# Mutating a nanobody against a HypC-family chaperone

The target was a bacterial hydrogenase formation chaperone of the HypC/HybG/HupF family.

Target sequence: MCLAVPAKIVAIEADTATIDVDGVRRPVNVSLVRDPKVGEYVIVHAGFAIQKWSESDVDEWRKIQEEMHSLE

Starting nanobody, numbered sequentially: QVQLQESGGGLVQAGGSLRLSCAASGRTDSLGIMGWFRQAPGKEREFVAAIILALGNTNYADSVKGRFTISRDNAKNTVYLQMNSLKPEDTAVYYCAAAEEDNTSPQFDYWGQGTQVTVSS

This is the structural model for those sequences.
């Protein structure tokens, strides 16, 4: 099972969105998710957004990342 | 290096059912996602359903949720679309599409030739 990393939608044109992951931007197909919007987070697989994340899911993920970095 | 062949289309009365198949051949062990799209005359091609082959996660267009089910048989390298409660507006050419597991582009890598589905009122 691959560990999912949320990616932020920063632009959308037709079925292609630009996502940002830690400052790295890439195109992703968003035709598989309902009502994609700039500012939302998605889980990406094989160049496709497959699921949207809620703000609470993203907040929880961020807390886990901060805890991991503080243990380094 | 992968070929997709759709089958199972045809003519059916409204309220009826059809099951489409998409058989993949070639280097199929590298595929990560498969899906169905459709195109009615005079309209743009639209998403219908997709499945993540390793994980089994599925997504559907709103217009088909509750009526269509996508499934897979990894042993046969085949994906199915079970279409129930068909309506005349489901009439279209249905296309199978696939992308490699390591694909990073926003486009599907492979497309089938399509199979006609016609739903009569």
């Amino acid at each position: 099972m691959c560990l999912a990393v949320p990616a932020k939608i920063v632009a959308i044109e037709a079925d292609t969105a630009t996502i940002d992951v830690d400052g790295v931007r890439r195109p992703v197909n968003v035709s598989l998710v309902r009502d994609p919007k700039v500012g939302e987070y998605v889980i990406v697989h094989a160049g496709f957004a497959i699921q949207k994340w809620s703000e609470s899911d993203v907040d929880e993920w961020r807390k886990i990342q901060e805890e991991m970095h503080s243990l380094e | 290096q992968v070929q997709l062949q759709e089958s199972g289309g045809g003519l059916v009365q409204a309220g009826g059912s059809l099951r489409l198949s998409c058989a993949a051949s070639g280097r199929t062990d590298s595929l990560g996602i498969m899906g169905w799209f459709r195109q009615a005359p005079g309209k743009e091609r639209e998403f219908v359903a997709a499945i993540i082959l390793a994980l089994g996660n599925t997504n559907y267009a709103d217009s088909v949720k509750g009526r269509f089910t996508i499934s897979r048989d990894n042993a046969k390298n085949t994906v199915y679309l079970q279409m129930n409660s068909l309506k005349p507006e489901d009439t279209a050419v249905y296309y199978c599409a696939a992308a490699e597991e390591d694909n990073t582009s926003p486009q599907f890598d492979y497309w089938g030739q399509g199979t006609q589905v016609t739903v009569s009122s």

All the structures and binding changes here came from computation, and none from experiment.

## Step 1

We begin in the binder's CDR3, with methionine in place of Glu101 and Asn103, tyrosine in place of Thr104 and serine in place of Gln107. Glu101 had hydrogen-bonded to the target's His45, and Asn103 to the backbone at Ala46 and Gly47; the others made glancing contacts.

The result was a predicted loss, with no reliable pose. Methionine cannot replace those side-chain hydrogen bonds, which may have mattered. The starting nanobody remained the working design.

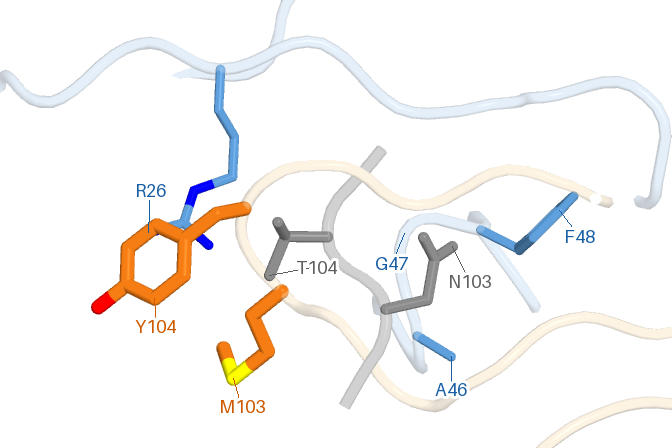
Methionine at 103 and tyrosine at 104, overlaid on the earlier pose near target Ala46 and Gly47, with old side chains gray, new ones orange and target residues blue. Throughout, dashed lines are the polar contacts of just the one model drawn; the discussion ignores those that don't recur across predictions.

## Step 2

Next came phenylalanine in place of Gly32, alanine in place of Glu100, tryptophan in place of Ser105 and asparagine in place of Pro106. The first three had only brushed the target, while Pro106 lay against its Thr16, Pro27, Val28 and Asn29.

This was a poorer predicted binder, with an uncertain position. Added bulk or the missing proline could have been responsible.

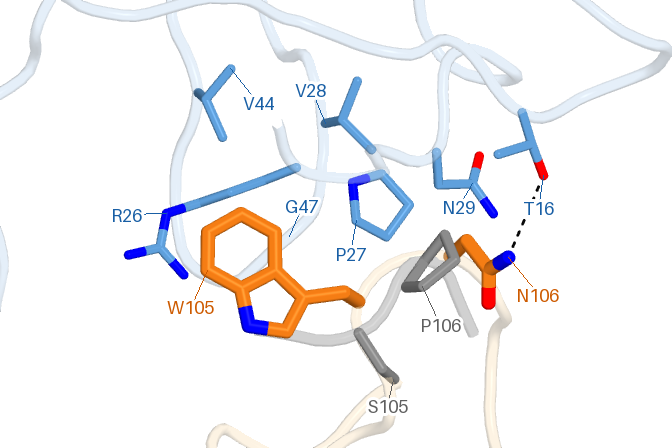
Asparagine at 106 and tryptophan at 105, near target Thr16 and Pro27 through Asn29.

## Step 3

Now consider CDR2, with valine in place of Ile52, which rested on the target's His45 and Ile50.

Predicted binding was essentially unchanged, so isoleucine stayed. Valine kept both contacts, and the binder's Ile33 reached the target's His45 and Ala46. Isoleucine's extra carbon seemed dispensable.

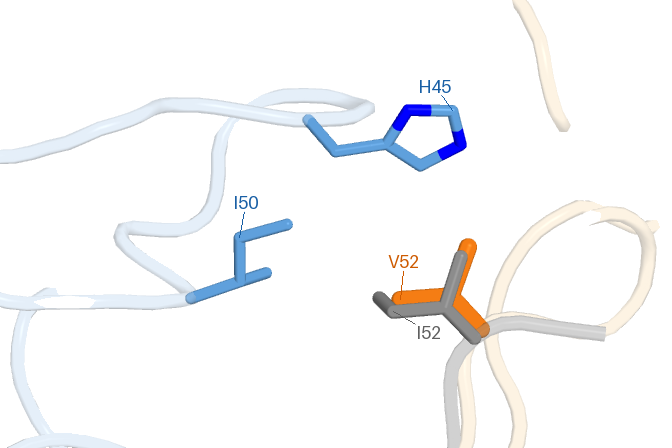
Valine at 52, beside target His45 and Ile50.

## Step 4

Further along CDR2, glutamine went in place of Asn57, which had no lasting contact with the target.

There was a large predicted gain, and this became the working design. Gln57 hydrogen-bonded to the target's Ile50 backbone and to Gln51, also resting against the latter. One more methylene probably brought the amide within reach of this strand. The binder's Ile33 again met His45 and Ala46, though that had brought no benefit in step 3.

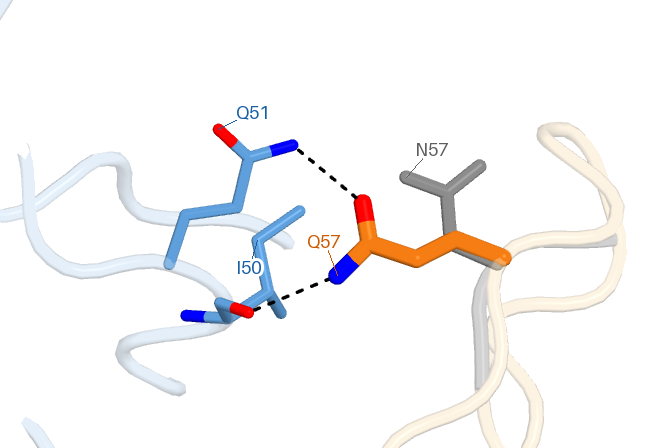
Glutamine at 57, beside target Ile50 and Gln51.

## Step 5

What about leucine in place of Ile52, still against the target's His45 and Ile50?

It was expected to be a much weaker binder. Leucine kept those contacts, but the binder's Gln57 lost its hydrogen bond to the target's Gln51, and Ile33 left His45 and Ala46. Isoleucine and valine both branch at the beta carbon; branching further out may have unsettled the neighbors.

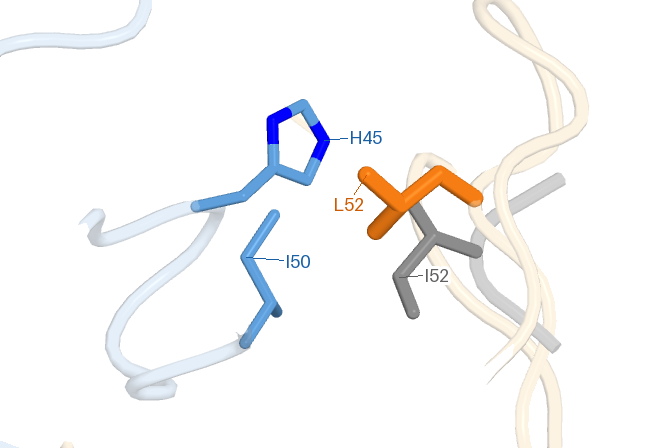
Leucine at 52, beside target His45 and Ile50.

## Step 6

This step put leucine in place of Ile33, phenylalanine in place of Ser105, glutamate in place of Pro106 and tryptophan in place of Phe108. Ile33 in CDR1 and Phe108 in CDR3 had both leaned on the target's Phe48, Pro106 sat by Pro27, and Ser105 grazed Ala46 and Gly47.

The predicted effect was strongly negative, and no dependable pose emerged. Reshaping several nonpolar contacts together plausibly spoiled the fit.

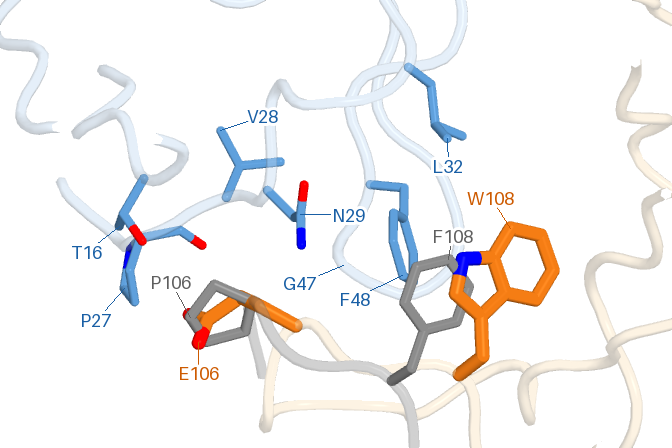
Glutamate at 106 and tryptophan at 108, near target Pro27, Asn29 and Phe48.

## Step 7

Then came leucine in place of Gln57, the hydrogen-bonding partner of the target's Ile50 and Gln51.

By the model, this variant was far less likely to bind, and its placement was unresolved. Leucine's side chain cannot form hydrogen bonds, suggesting that the site needed polarity.

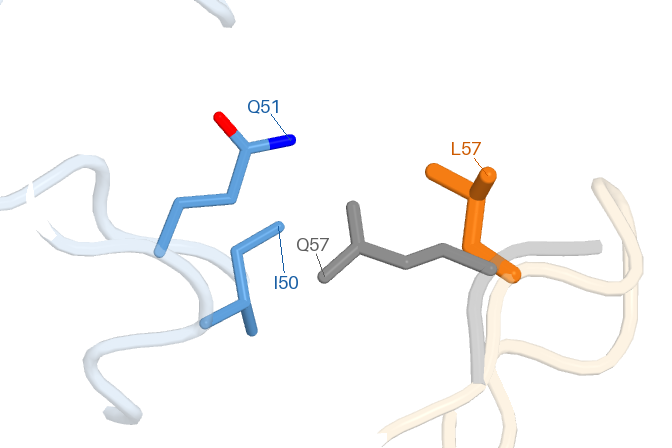
Leucine at 57, overlaid on the earlier pose by target Ile50 and Gln51.

## Step 8

Here we had leucine in place of Ile33 and Phe108, and glutamine in place of Glu101 and Pro106. The first pair had contacted the target's Phe48, Glu101 its His45, and Pro106 its Thr16 and Pro27 through Asn29.

A large predicted loss followed, without a trustworthy pose. Removing the aromatic ring or proline's rigidity may have contributed.

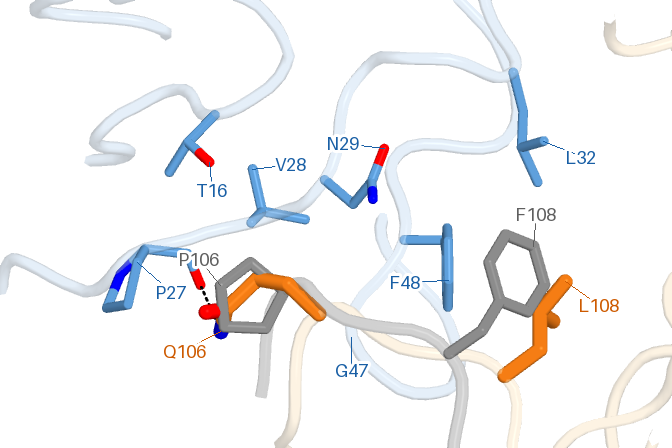
Glutamine at 106 and leucine at 108, near target Pro27, Asn29 and Phe48.

## Step 9

This step combined leucine in place of Ile33, methionine in place of Leu55, arginine in place of Asn103 and glycine in place of Ser105. Ile33 had touched the target's His45, Ala46 and Phe48, and Asn103 bonded to the Ala46 backbone; the others were marginal.

The variant was a much poorer predicted binder and could not be placed reliably. Leucine at 33 recurred in these losses, but was never tested alone.

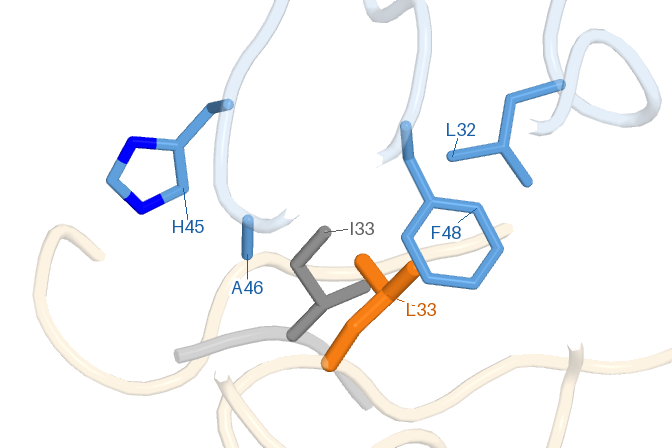
Leucine at 33, near target His45, Ala46 and Phe48.

## Step 10

Next were isoleucine in place of Leu55, lysine in place of Thr104, and asparagine in place of Gln107 and Phe108. Only Phe108 had made substantial contact, with the target's Phe48.

The predicted effect was sharply negative, leaving the pose uncertain. A small amide would probably cover Phe48 poorly, although the other mutations could share the blame.

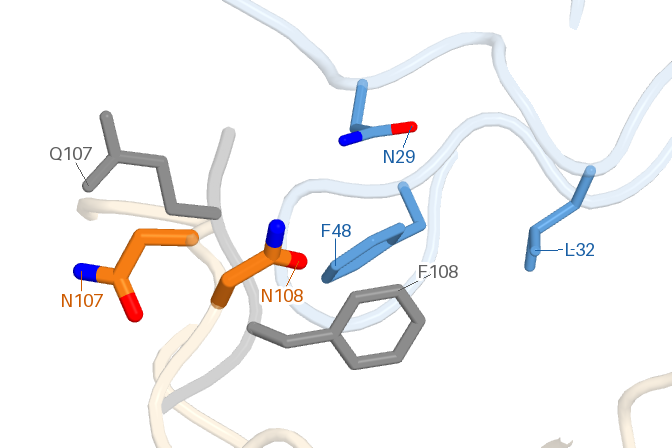
Asparagines at 107 and 108, overlaid on the earlier pose near target Asn29, Leu32 and Phe48.

## Step 11

Now take valine in place of Thr104, which skimmed the target's Pro27 and Gly47.

There was no appreciable predicted change, and threonine was retained. The similarly shaped valine made the same light contacts, so the hydroxyl apparently contributed little.

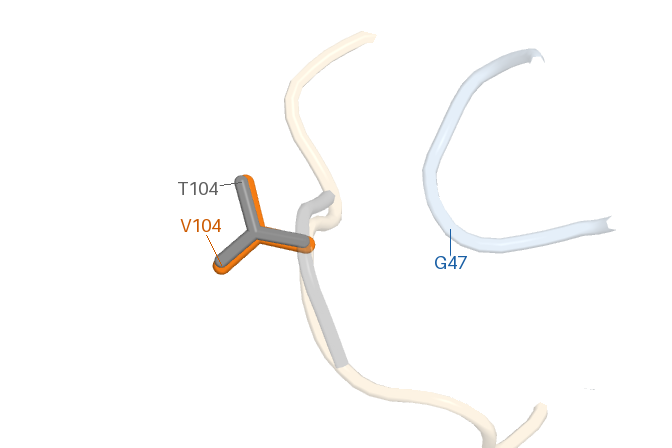
Valine at 104, near target Gly47.

## Step 12

This step brought alanine in place of Gly32, arginine in place of Ala54, valine in place of Ala99 and glutamate in place of Gln107. Ala99 had rested on the target's Phe48 and Gln107 grazed it; the others had no persistent contact.

Together they gave a predicted gain, and all were carried into the working design. Ala32 now met the target's His45, Val99 remained on Phe48, Glu107 stayed peripheral and Arg54 found no steady partner. The binder's Ile33 traded the target's Ala46 for Leu32, while Ile52 and Glu101 lost their interactions with His45. Slightly larger nonpolar side chains may have filled space better, but no single mutation can be credited.

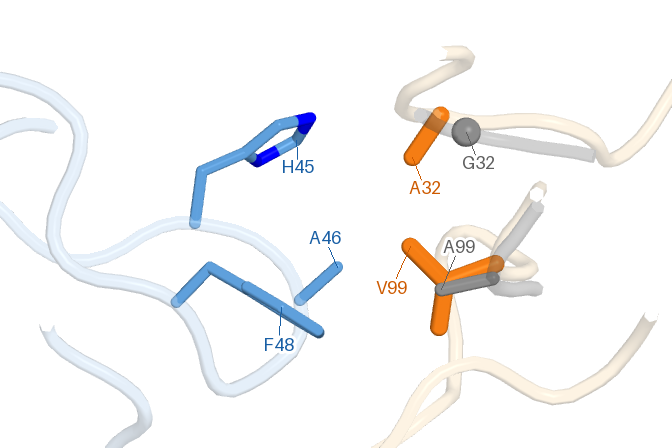
Valine at 99 and alanine at 32, near target His45, Ala46 and Phe48.

## Step 13

We then had serine in place of Gln57, phenylalanine in place of Asn103, tyrosine in place of Pro106 and arginine in place of Glu107. Gln57 and Asn103 had hydrogen-bonded to the target, Pro106 covered the patch around its Pro27, and Glu107 brushed Phe48.

The variant was expected to be a far weaker binder. Ser57 lost hold of the target, and Phe103 touched Ala46 and Gly47 without hydrogen bonding. Tyr106 kept Pro27 and the backbone bond to Asn29 but gave up Thr16 and Val28. The new aromatic contacts apparently could not compensate.

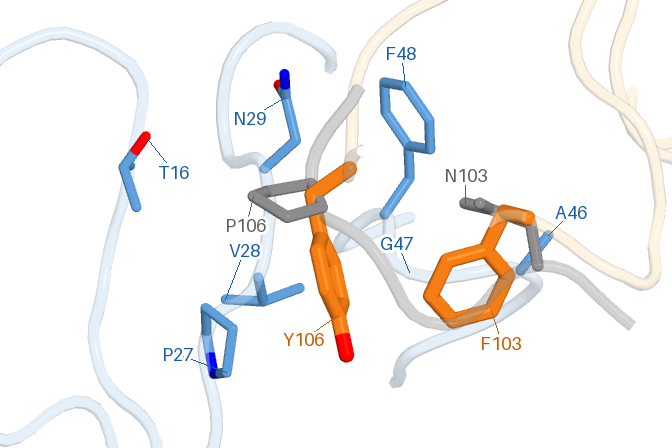
Tyrosine at 106 and phenylalanine at 103, near target Pro27, Asn29, Ala46 and Gly47.

## Step 14

Next came methionine in place of Ile52, glutamate in place of Val99, arginine in place of Glu101 and valine in place of Ser105. Ile52 had lain against the target's Ile50 and Val99 against Phe48; the others made faint contact.

The predicted loss was large, with no credible pose. A charge beside Phe48 was one possible cause.

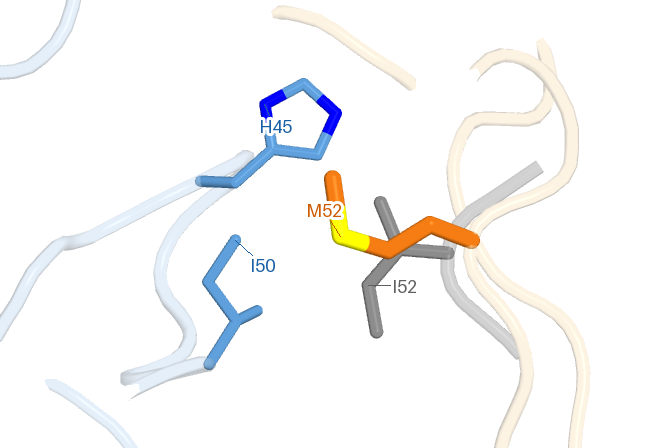
Methionine at 52, overlaid on the earlier pose by target His45 and Ile50.

## Step 15

Consider arginine in place of Ile52, the neighbor of the target's Ile50.

The predicted effect was negative. Arg52 kept Ile50 and hydrogen-bonded to the target's His45, as did the binder's Glu101. However, the binder's Gln57 let go of the target's Gln51, and Ile33 of Leu32. As with leucine, disturbing Gln57 may have been the cost.

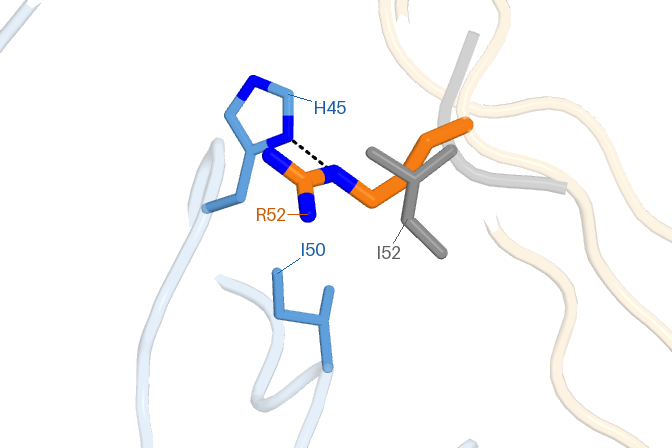
Arginine at 52, beside target His45 and Ile50.

## Step 16

This step put phenylalanine in place of Ile33, histidine in place of Gln57, and tyrosine in place of Asn59 and Pro106. Gln57 and Asn59 had hydrogen-bonded to the target's backbone, while Ile33 lay on its Leu32 and Phe48, and Pro106 by Pro27.

The model made binding much less likely and offered no firm pose. Bulky rings at so many established contacts may have crowded the interface.

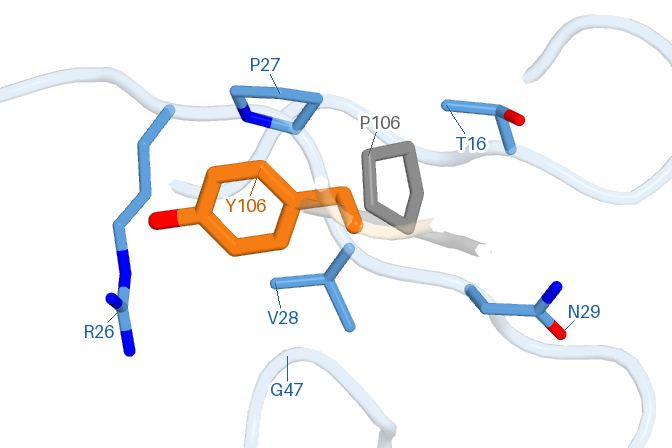
Tyrosine at 106, overlaid on the earlier pose near target Thr16 and Pro27 through Asn29.

## Step 17

Then we had glutamate in place of Ser105, at the fringe of the target's Ala46, Gly47 and Phe48.

The predicted effect was neutral, and serine was kept. Glutamate stayed equally peripheral, presumably leaving its charge in solvent.

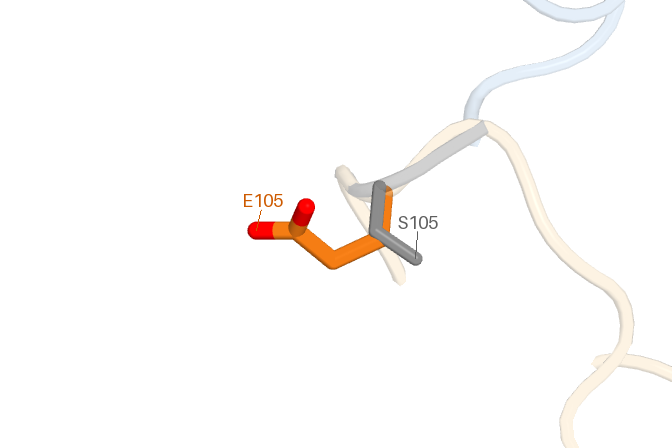
Glutamate at 105, with no target residue close enough to be drawn.

## Step 18

What about leucine in place of Val99, against the target's Phe48?

This was a far poorer predicted binder, with no reliable placement. Alanine and valine had both fitted, so leucine probably exceeded the available room.

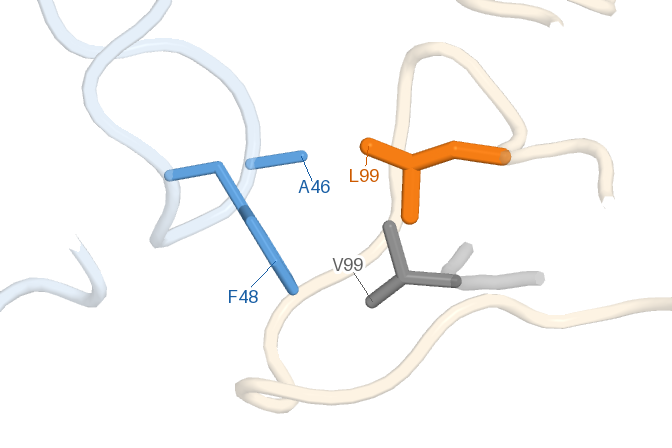
Leucine at 99, near target Ala46 and Phe48.

## Step 19

Here asparagine went in place of Gln57, which still engaged the target's Ile50 and Gln51.

That brought a large predicted loss. Asn57 made no stable contact, although the binder's Glu101 regained its bond to the target's His45. Mirroring step 4, the same amide on a shorter side chain apparently fell short.

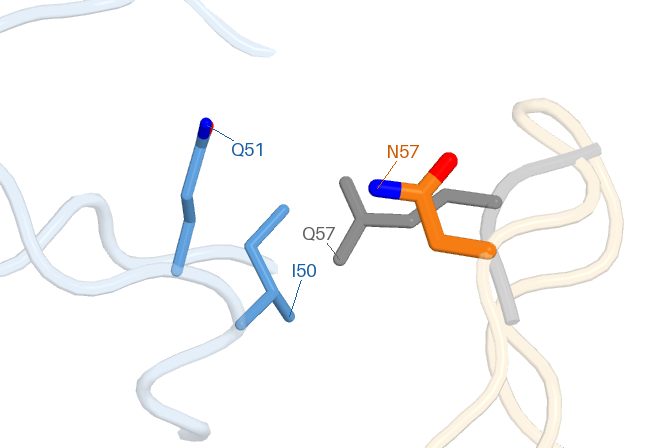
Asparagine at 57, near target Ile50 and Gln51.

## What the target wants

The best design came from step 12, carrying Ala32, Arg54, Gln57, Val99 and Glu107. It had a confidently modelled interface and was expected to be a much stronger binder than the start.

Final sequence: QVQLQESGGGLVQAGGSLRLSCAASGRTDSLAIMGWFRQAPGKEREFVAAIILRLGQTNYADSVKGRFTISRDNAKNTVYLQMNSLKPEDTAVYYCAAVEEDNTSPEFDYWGQGTQVTVSS

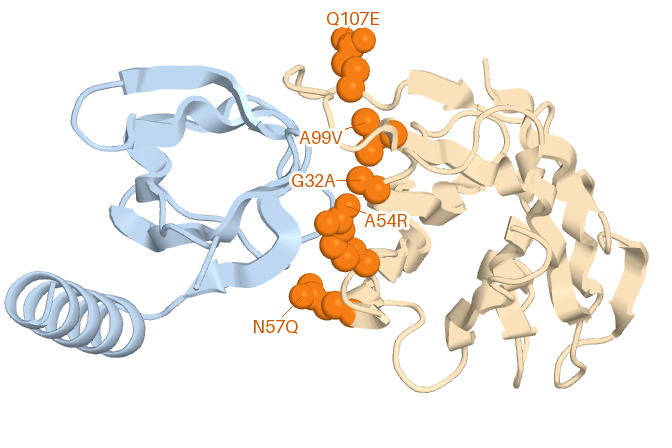
The final complex, with the target pale blue, the binder pale orange and side chains differing from the start as orange spheres.

Above all, the predictions favored glutamine at binder position 57, long and polar enough to reach the target's Ile50 backbone and Gln51. Beside it, they favored a beta-branched residue at 52. Around the target's Phe48 they favored nonpolar side chains: Ile33, Phe108, and a small residue at 99.

Other binder contacts persisted but were never tested singly. Pro106 covered the target's Thr16 and Pro27 through Asn29, Asn59 and Asn103 bonded to its backbone, Phe47 rested on Leu32, and Asp62 formed a salt bridge with Arg34.

Positions 104 and 105 tolerated valine and glutamate respectively, without predicted benefit. The predictions argued against leucine or arginine at 52, leucine at 99, and a shorter or nonpolar side chain at 57.